# Mutations at a minibinder's interface with a Mur ligase C-terminal domain

A glutamate on an exposed strand of the target sits at the center of this site, meeting the binder through both its backbone and its charged side chain. The target is a Mur ligase C-terminal domain-containing protein from Flavobacteriia, and the binder is a 66-residue minibinder. Every structure and every effect on binding here is computed, not measured.

Target sequence: MSISAYALENNYKVKKAMASNMMSELMHVRKQTIRECMSVYDHEEHRLEEVLKISGVQYINDSKAENVNSAYFALDSMMMPTVWIVGGVNNKHDYDSLMPLVREKVKAIICLGDNNYEIIQTFGNVVDIMIEAHSMEEAVQIAYRLTKKGDAVLLSPAGKAVNMFSDYKERGLKFKEAVRNL

Starting design: MRERNILFRFPLRVRIGDRNISISIYLRAESDSDREGERLRRKLARSLRRNGIEIIEIESEFVELN

The predicted pose of the binder on its target:
Amino acid sequence: MSISAYALENNYKVKKAMASNMMSELMHVRKQTIRECMSVYDHEEHRLEEVLKISGVQYINDSKAENVNSAYFALDSMMMPTVWIVGGVNNKHDYDSLMPLVREKVKAIICLGDNNYEIIQTFGNVVDIMIEAHSMEEAVQIAYRLTKKGDAVLLSPAGKAVNMFSDYKERGLKFKEAVRNL
Amino acid sequence: MRERNILFRFPLRVRIGDRNISISIYLRAESDSDREGERLRRKLARSLRRNGIEIIEIESEFVELN
């Protein structure tokens, strides 16, 4: 199990899975379709909003993802190894539907607040590293240290922001503030 | 082999830049033994140091997945 320690410094496993995926051509076509849709709506705040690229790492705010279906769309659109920030009130117990995308694309999960236990129980054996953070600033600071050129950091919480934040808009603004303060 | 779904949880206090931060990191483990936990702890500590993260305190415990 030395592989899990290497996940902090090497995203090789995720990149290899993406490169060897027989579905790579379908993902390319789907990604192009998503990009075309995003160009029509590319100023929508908190929905797959590109915040900044720092040291070759793209930071994406999808705080509007208040359910698993929205997070599915966000993860499906990712074309690079991703550190996924997740957490919010979710009473549907439906994280399992994300499993294929997490296996393929997610190099690390940062749990932020609510539902941490369920997220860890669901994904703990498929992702090399999972982290619990207690604020958006902490989550972003750790994500910055876990990523390297070519990676992405995605906030797509798959849950409502009602406990740690007043709403998804505040959650997204805190993410952008944390990114700008790197 | 009911032990294969084990994580080690490492509650940490770390310094990142000017900040002291408390986080917990979970790593997959081959067993729940103290030797495995220490192996993972050492690897985690080296990786954090390489990424500019100073460790102030670190503990360990195992966690089973269901």

That glutamate is Glu132. The binder's second strand pairs with the target's strand, with backbone hydrogen bonds from binder Ser24 to Glu132 and from binder Tyr26 to Met130. Binder Ile23, Ile25 and Leu27 cover a hydrophobic patch formed by target Ile129, Ile131 and Ile142. Target helices flank the pairing, one carrying Ile120, Gln121, Gly124 and Asn125, the other Glu137, Glu138 and Arg145.

## Y26W, L27W and A29W

Given Y26W, L27W and A29W, the binder is predicted to bind far less readily than the starting design, which is kept.

Binder Tyr26 originally lies against target Ile120, Met130 and Glu132 and hydrogen bonds to the glutamate. Its neighbor Leu27 meets target Ile129, while Ala29, in the following loop, makes no lasting contact. The variant cannot be placed reliably on the target. Three tryptophans may crowd the paired strands, but their effects cannot be separated.

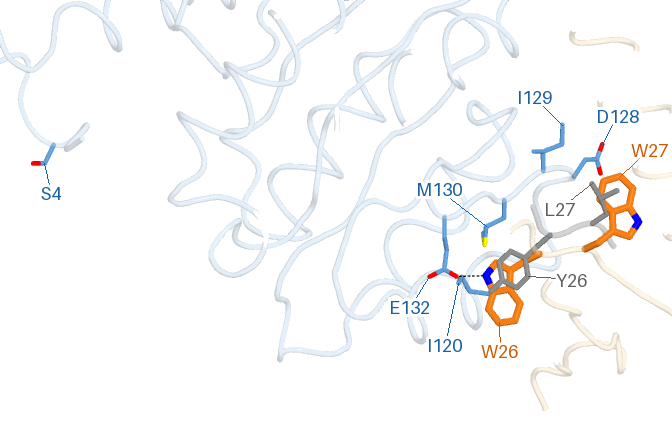
Y26W and L27W near target Ile120, Ile129, Met130 and Glu132, with old side chains in gray, new ones in orange and target residues in blue. In every panel, a dashed line is a polar contact in that particular model; some don't hold up in repeat predictions, and the text doesn't count them.

## I25N, R28H and L40H

If the binder takes on I25N, R28H and L40H, its predicted engagement is severely impaired, so the starting design stays.

On the binder's second strand, Ile25 covers target Ile129 and Ile131, and Arg28 reaches target Asn125 and Asp128. Leu40, in the binder's helix, has no consistent target partner. The variant yields no dependable binding arrangement. A polar asparagine facing the hydrophobic patch is one plausible cause.

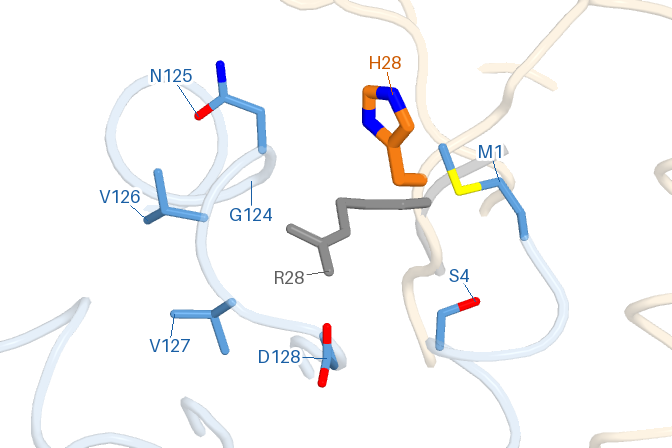
R28H near target Asn125 and Asp128, with the variant laid onto the earlier design's pose.

## S47R

With S47R, the binder is predicted to hold the target more firmly, and this becomes the best design so far.

Ser47, in the binder's helix, has no stable contact with the target, whereas arginine forms a salt bridge with target Asp128. Binder Arg28 gives up its own bridge to that aspartate, and binder Glu64 loses a backbone hydrogen bond to target Gln121. The net gain suggests that the helix is a better place from which to reach this negative charge.

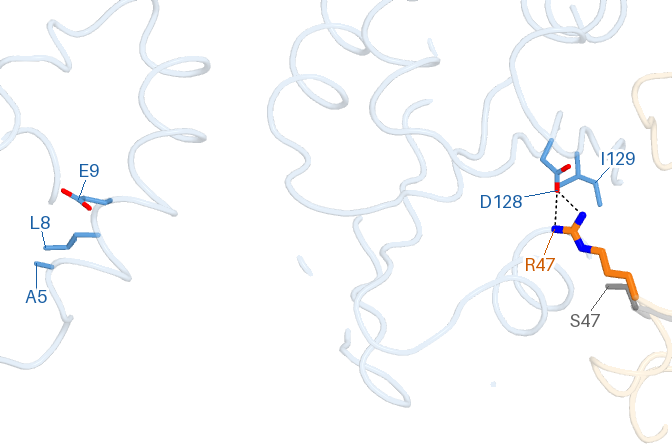
S47R near target Asp128 and Ile129.

## S22E

In silico, S22E should leave affinity about the same, and it is not retained.

In the best design so far, Ser22 on the pairing strand only grazes target His134 and Glu138. Glutamate makes a backbone hydrogen bond to His134, an interaction that needs no particular side chain, which may explain the tolerance.

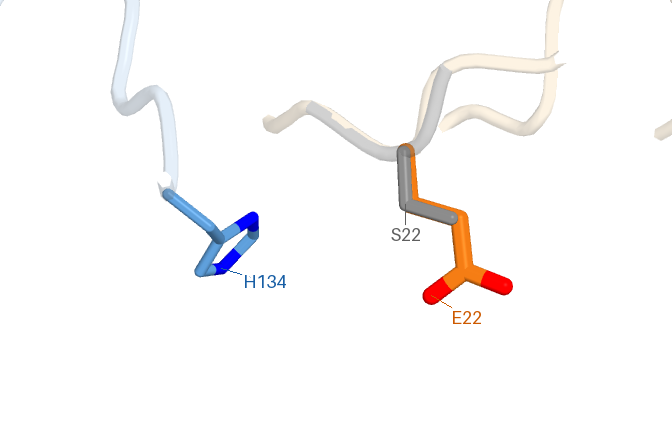
S22E beside target His134.

## R28K

Carrying R28K, the binder is expected to bind much as before, so the best design so far stands.

Lysine keeps the arginine's contact with target Asn125 but drops the hydrogen bond to its backbone. With binder Arg47 now serving target Asp128, position 28 apparently has little need for arginine.

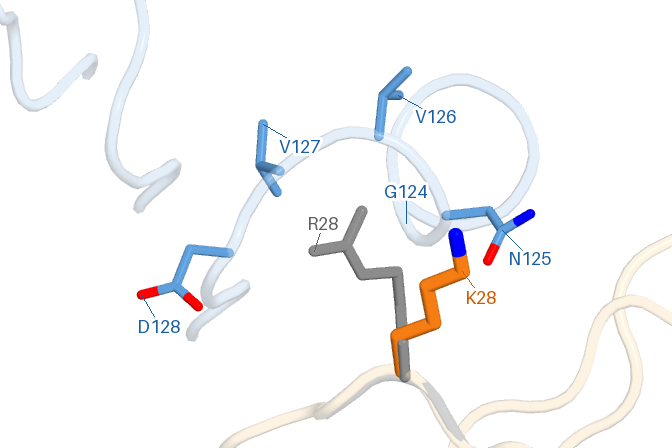
R28K near target Gly124, Asn125 and Asp128.

## I23L, R28E and N51S

If I23L, R28E and N51S are introduced, modelled engagement is impaired, and none is kept.

Binder Leu23 still touches target Ile142 but loses Ile131. Binder Glu28 rests against target Asn125 without the arginine's hydrogen bond, while helix position 51 remains hydrogen bonded to target Arg145. Binder Leu65 also slips off target Ile120 and Gly124. Thinner hydrophobic packing could be responsible, as could an acid placed near target Asp128.

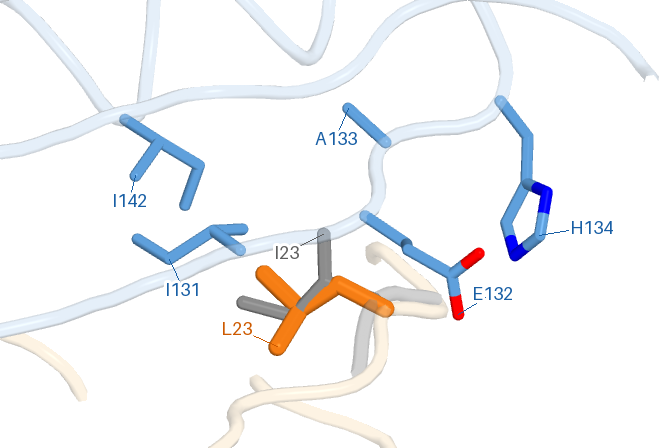
I23L near target Ile131 and Ile142.

## N5V

With N5V, the computed hold on the target is about as firm, and Asn5 stays.

This first-strand position trades a hydrogen bond to target Asn125 for nonpolar contact with Gln121 and Gly124. Binder Arg4 gains a backbone hydrogen bond to Asn125, and binder Leu65 shifts from target Gly124 and Asn125 to Tyr117. The exchanges seem to cancel.

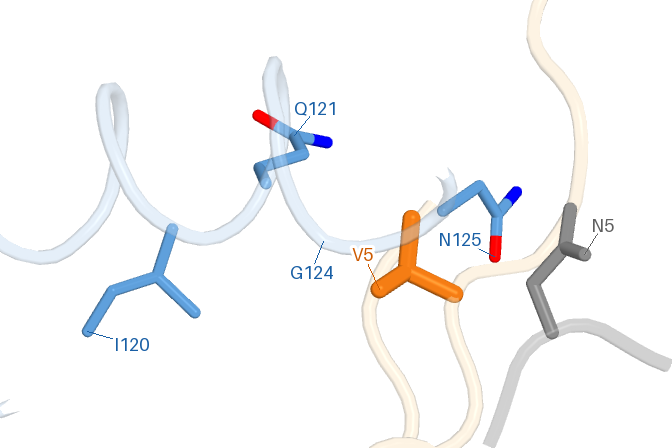
N5V near target Gln121, Gly124 and Asn125.

## R9K, G17R and S24N

In silico, R9K, G17R and S24N together should make little difference to affinity, and they are set aside.

Binder Lys9 loses the first strand's salt bridge to target Glu132, while binder Asn24 keeps the backbone pairing and adds a hydrogen bond to that glutamate. Arg17, in a binder loop, bonds to the backbone of target Asn181 but approaches the like charge of Arg145. Gains may offset losses here.

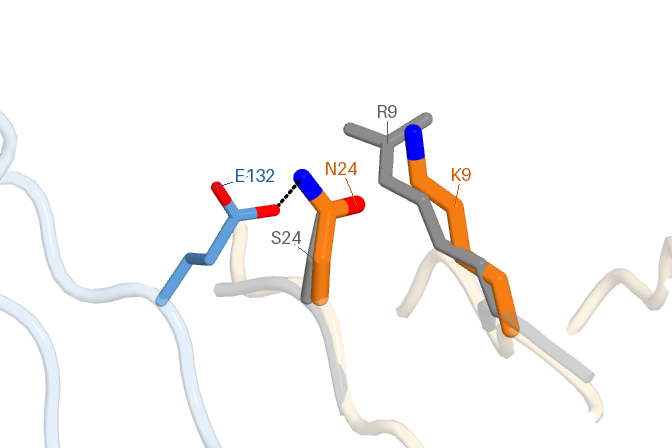
S24N and R9K around target Glu132.

## S22E, R28K and L65F

Given S22E, R28K and L65F, the binder is predicted to bind more readily, and all three join S47R in the best design so far.

Binder Glu22 and Lys28 make the same contacts as they do singly. On the fourth strand, Leu65 touches target Ile120, Gln121, Gly124 and Asn125, whereas phenylalanine settles against Tyr117, Ile120 and Gln121. Binder Asn5 gains a hydrogen bond to the Gln121 backbone, and binder Leu7 reaches Asn125.

Since the other two mutations are neutral alone, the broad aromatic ring is the likeliest source of the gain, although L65F is not tested by itself.

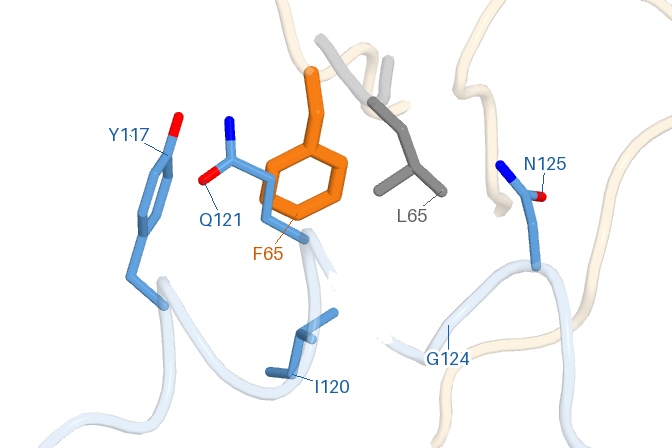
L65F near target Tyr117, Ile120 and Gln121.

## R19Q, S24V and Y26V

If the binder takes on R19Q, S24V and Y26V, its engagement is expected to be greatly impaired, and the variant is dropped.

Both valines preserve the backbone pairing, but binder Val26 lacks the hydroxyl that bonds to target Glu132. Binder Gln19 forfeits the salt bridge to target Glu137, and binder Asn5 loses its hydrogen bonds to the target. Strand pairing alone appears insufficient without the surrounding polar contacts.

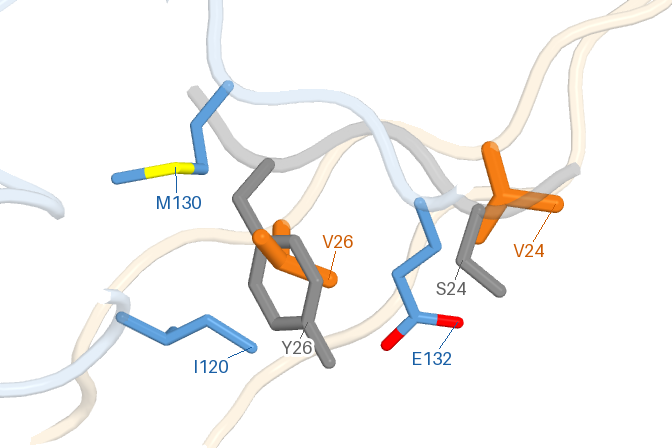
Y26V and S24V near target Ile120, Met130 and Glu132.

## L7A, K28Q and N51I

With L7A, K28Q and N51I, the modelled hold is far weaker, so none carries forward.

Alanine at binder position 7 no longer reaches target Gly124 and Asn125, although binder Gln28 touches both and bonds to the Gly124 backbone. Binder Ile51 keeps the contact with target Arg145, and binder Leu27 leaves target Ile129. The lost leucine contacts may outweigh the new hydrogen bond.

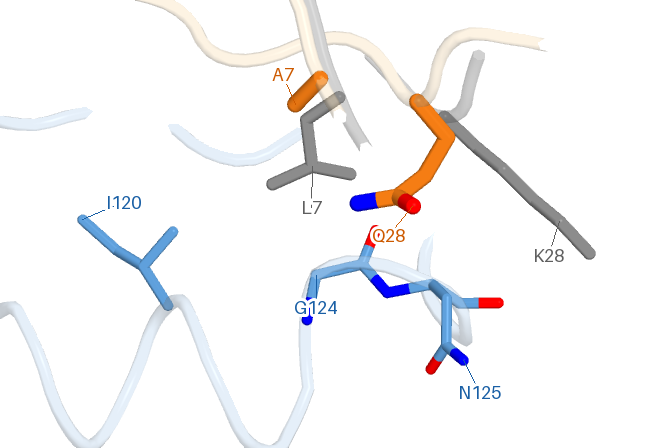
K28Q and L7A near target Ile120, Gly124 and Asn125.

## I23F

In silico, I23F should lower affinity, so Ile23 stays.

Phenylalanine meets the same target residues, Ile131 and Ile142, and binder Ile21 gains contact with target Gln141. These contacts do not explain the decline. The ring may fit less comfortably than a compact, branched side chain.

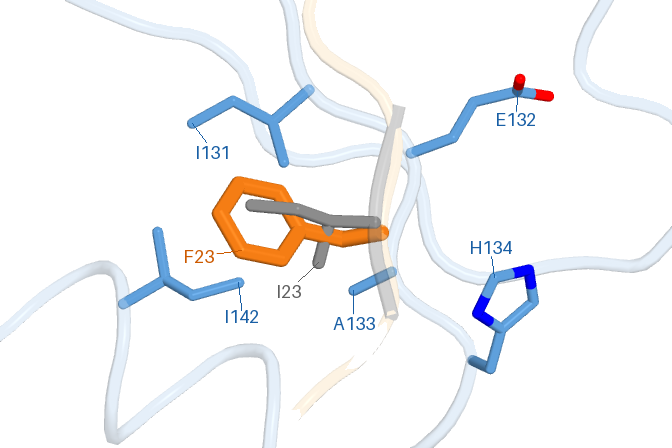
I23F near target Ile131, Ala133 and Ile142.

## I6H

Carrying I6H, the binder is predicted to bind less readily, and the mutation is discarded.

Ile6, on the first strand, only brushes target Asn125, and histidine finds no lasting partner. Binder Leu7 loses contact with Asn125 as binder Asn5 moves against it. The effect is probably indirect, perhaps through how this strand sits.

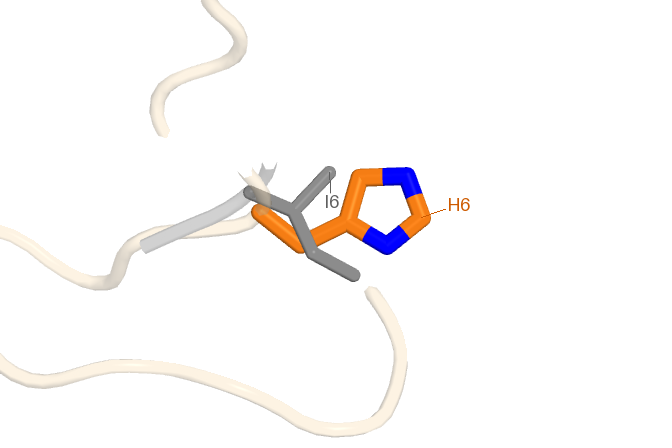
I6H on the binder, with no target residue close enough to draw.

## R19E, L44K and F65Y

If R19E, L44K and F65Y are introduced, computed engagement is sharply impaired, leaving the best design so far unchanged.

No trustworthy complex emerges, so only the old contacts offer clues. Binder Glu19 reverses the charge that pairs with target Glu137. Lys44 puts a charge on the binder's helix near target Ile129, and binder Tyr65 adds a hydroxyl to the ring lying against target Tyr117 and Ile120. Any of these could contribute.

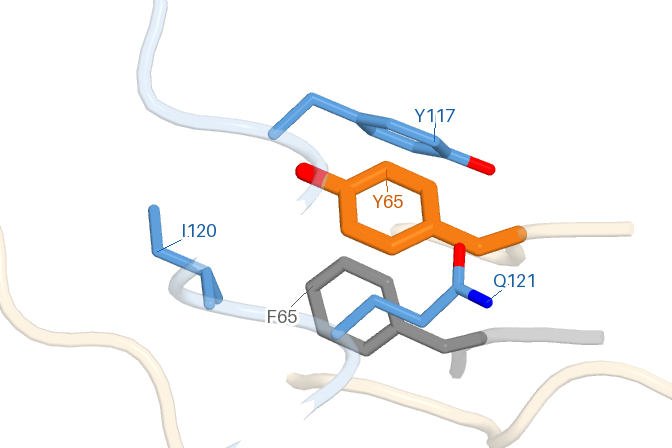
F65Y near target Tyr117, Ile120 and Gln121.

## I23S, I25F and I53D

With I23S, I25F and I53D, the binder is predicted to hold the target far less firmly, and all three isoleucines stay.

Binder Ser23 exchanges contact with target Ile131 and Ile142 for a hydrogen bond to Glu138. Binder Phe25 retains target Ile129 and Ile131 and extends to Ile142. In a binder loop, Asp53 turns packing against target Arg145 into a salt bridge, while binder Arg9 loses its bridge to target Glu132. The new polar contacts seem a poor substitute for what is lost.

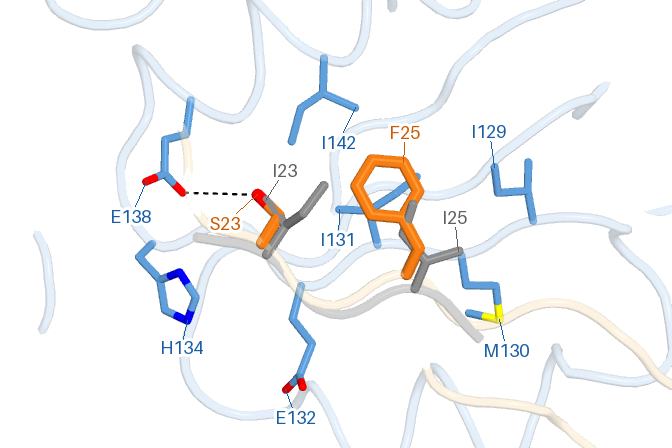
I23S and I25F near target Ile129, Ile131, Glu138 and Ile142.

## R19K, I25V and N51I

In silico, R19K, I25V and N51I should reduce affinity, and they are not adopted.

Binder Lys19 keeps the bridge to target Glu137 but loses Gln141. Binder Val25 still meets target Ile129 and Ile131, and binder Ile51 still meets target Arg145. However, binder Tyr26 no longer lies against target Met130, and binder Gly52 loses its backbone hydrogen bond to Arg145. Several small losses may add up.

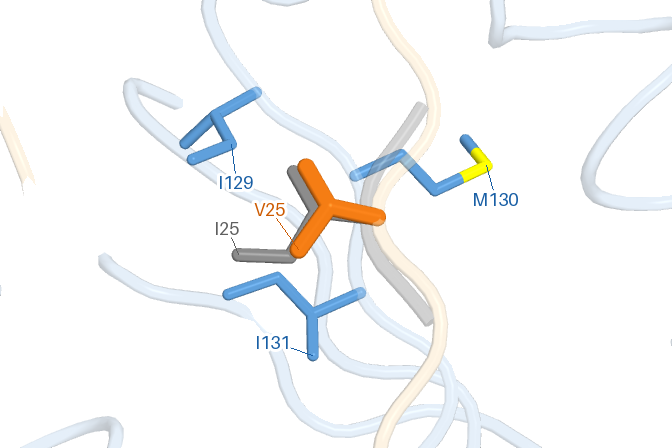
I25V near target Ile129, Met130 and Ile131.

## S22E, R28K, S47R and L65F together

The best design overall carries these four mutations. Its predicted binding is far better than that of the starting design, and its interface is modelled with confidence.

Final design: MRERNILFRFPLRVRIGDRNIEISIYLKAESDSDREGERLRRKLARRLRRNGIEIIEIESEFVEFN

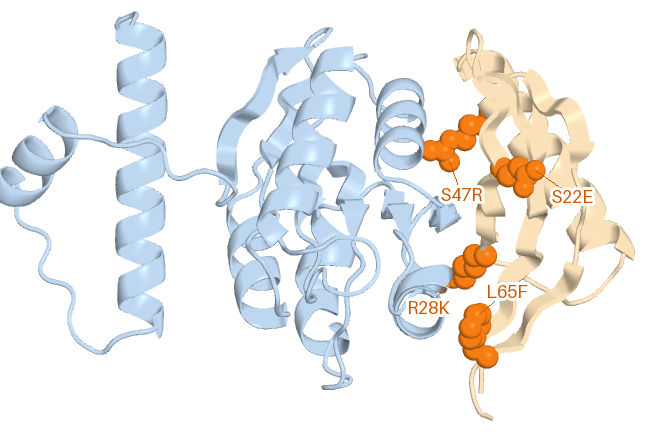
The final complex, with the target in pale blue, the binder in pale orange and side chains that differ from the start as orange spheres.

The predictions favor a binder strand paired with target Met130 and Glu132, with branched hydrophobic residues at binder positions 23, 25 and 27 covering the target's isoleucine patch. They also favor arginine at binder position 47 facing target Asp128, and probably phenylalanine at binder position 65 beside target Tyr117.

Binder Ile6 and Ile23 are each supported by a single mutation. Leu7, Arg19, Ile25, Tyr26 and Leu27 look worth keeping too, though that evidence comes from combined mutations. Binder positions 5, 22 and 28 tolerate valine, glutamate and lysine respectively.

The predictions disfavor variants that put bulky rings or polar side chains on the isoleucine patch, remove the positive charge facing target Glu137, or give up hydrophobic packing in exchange for new polar contacts.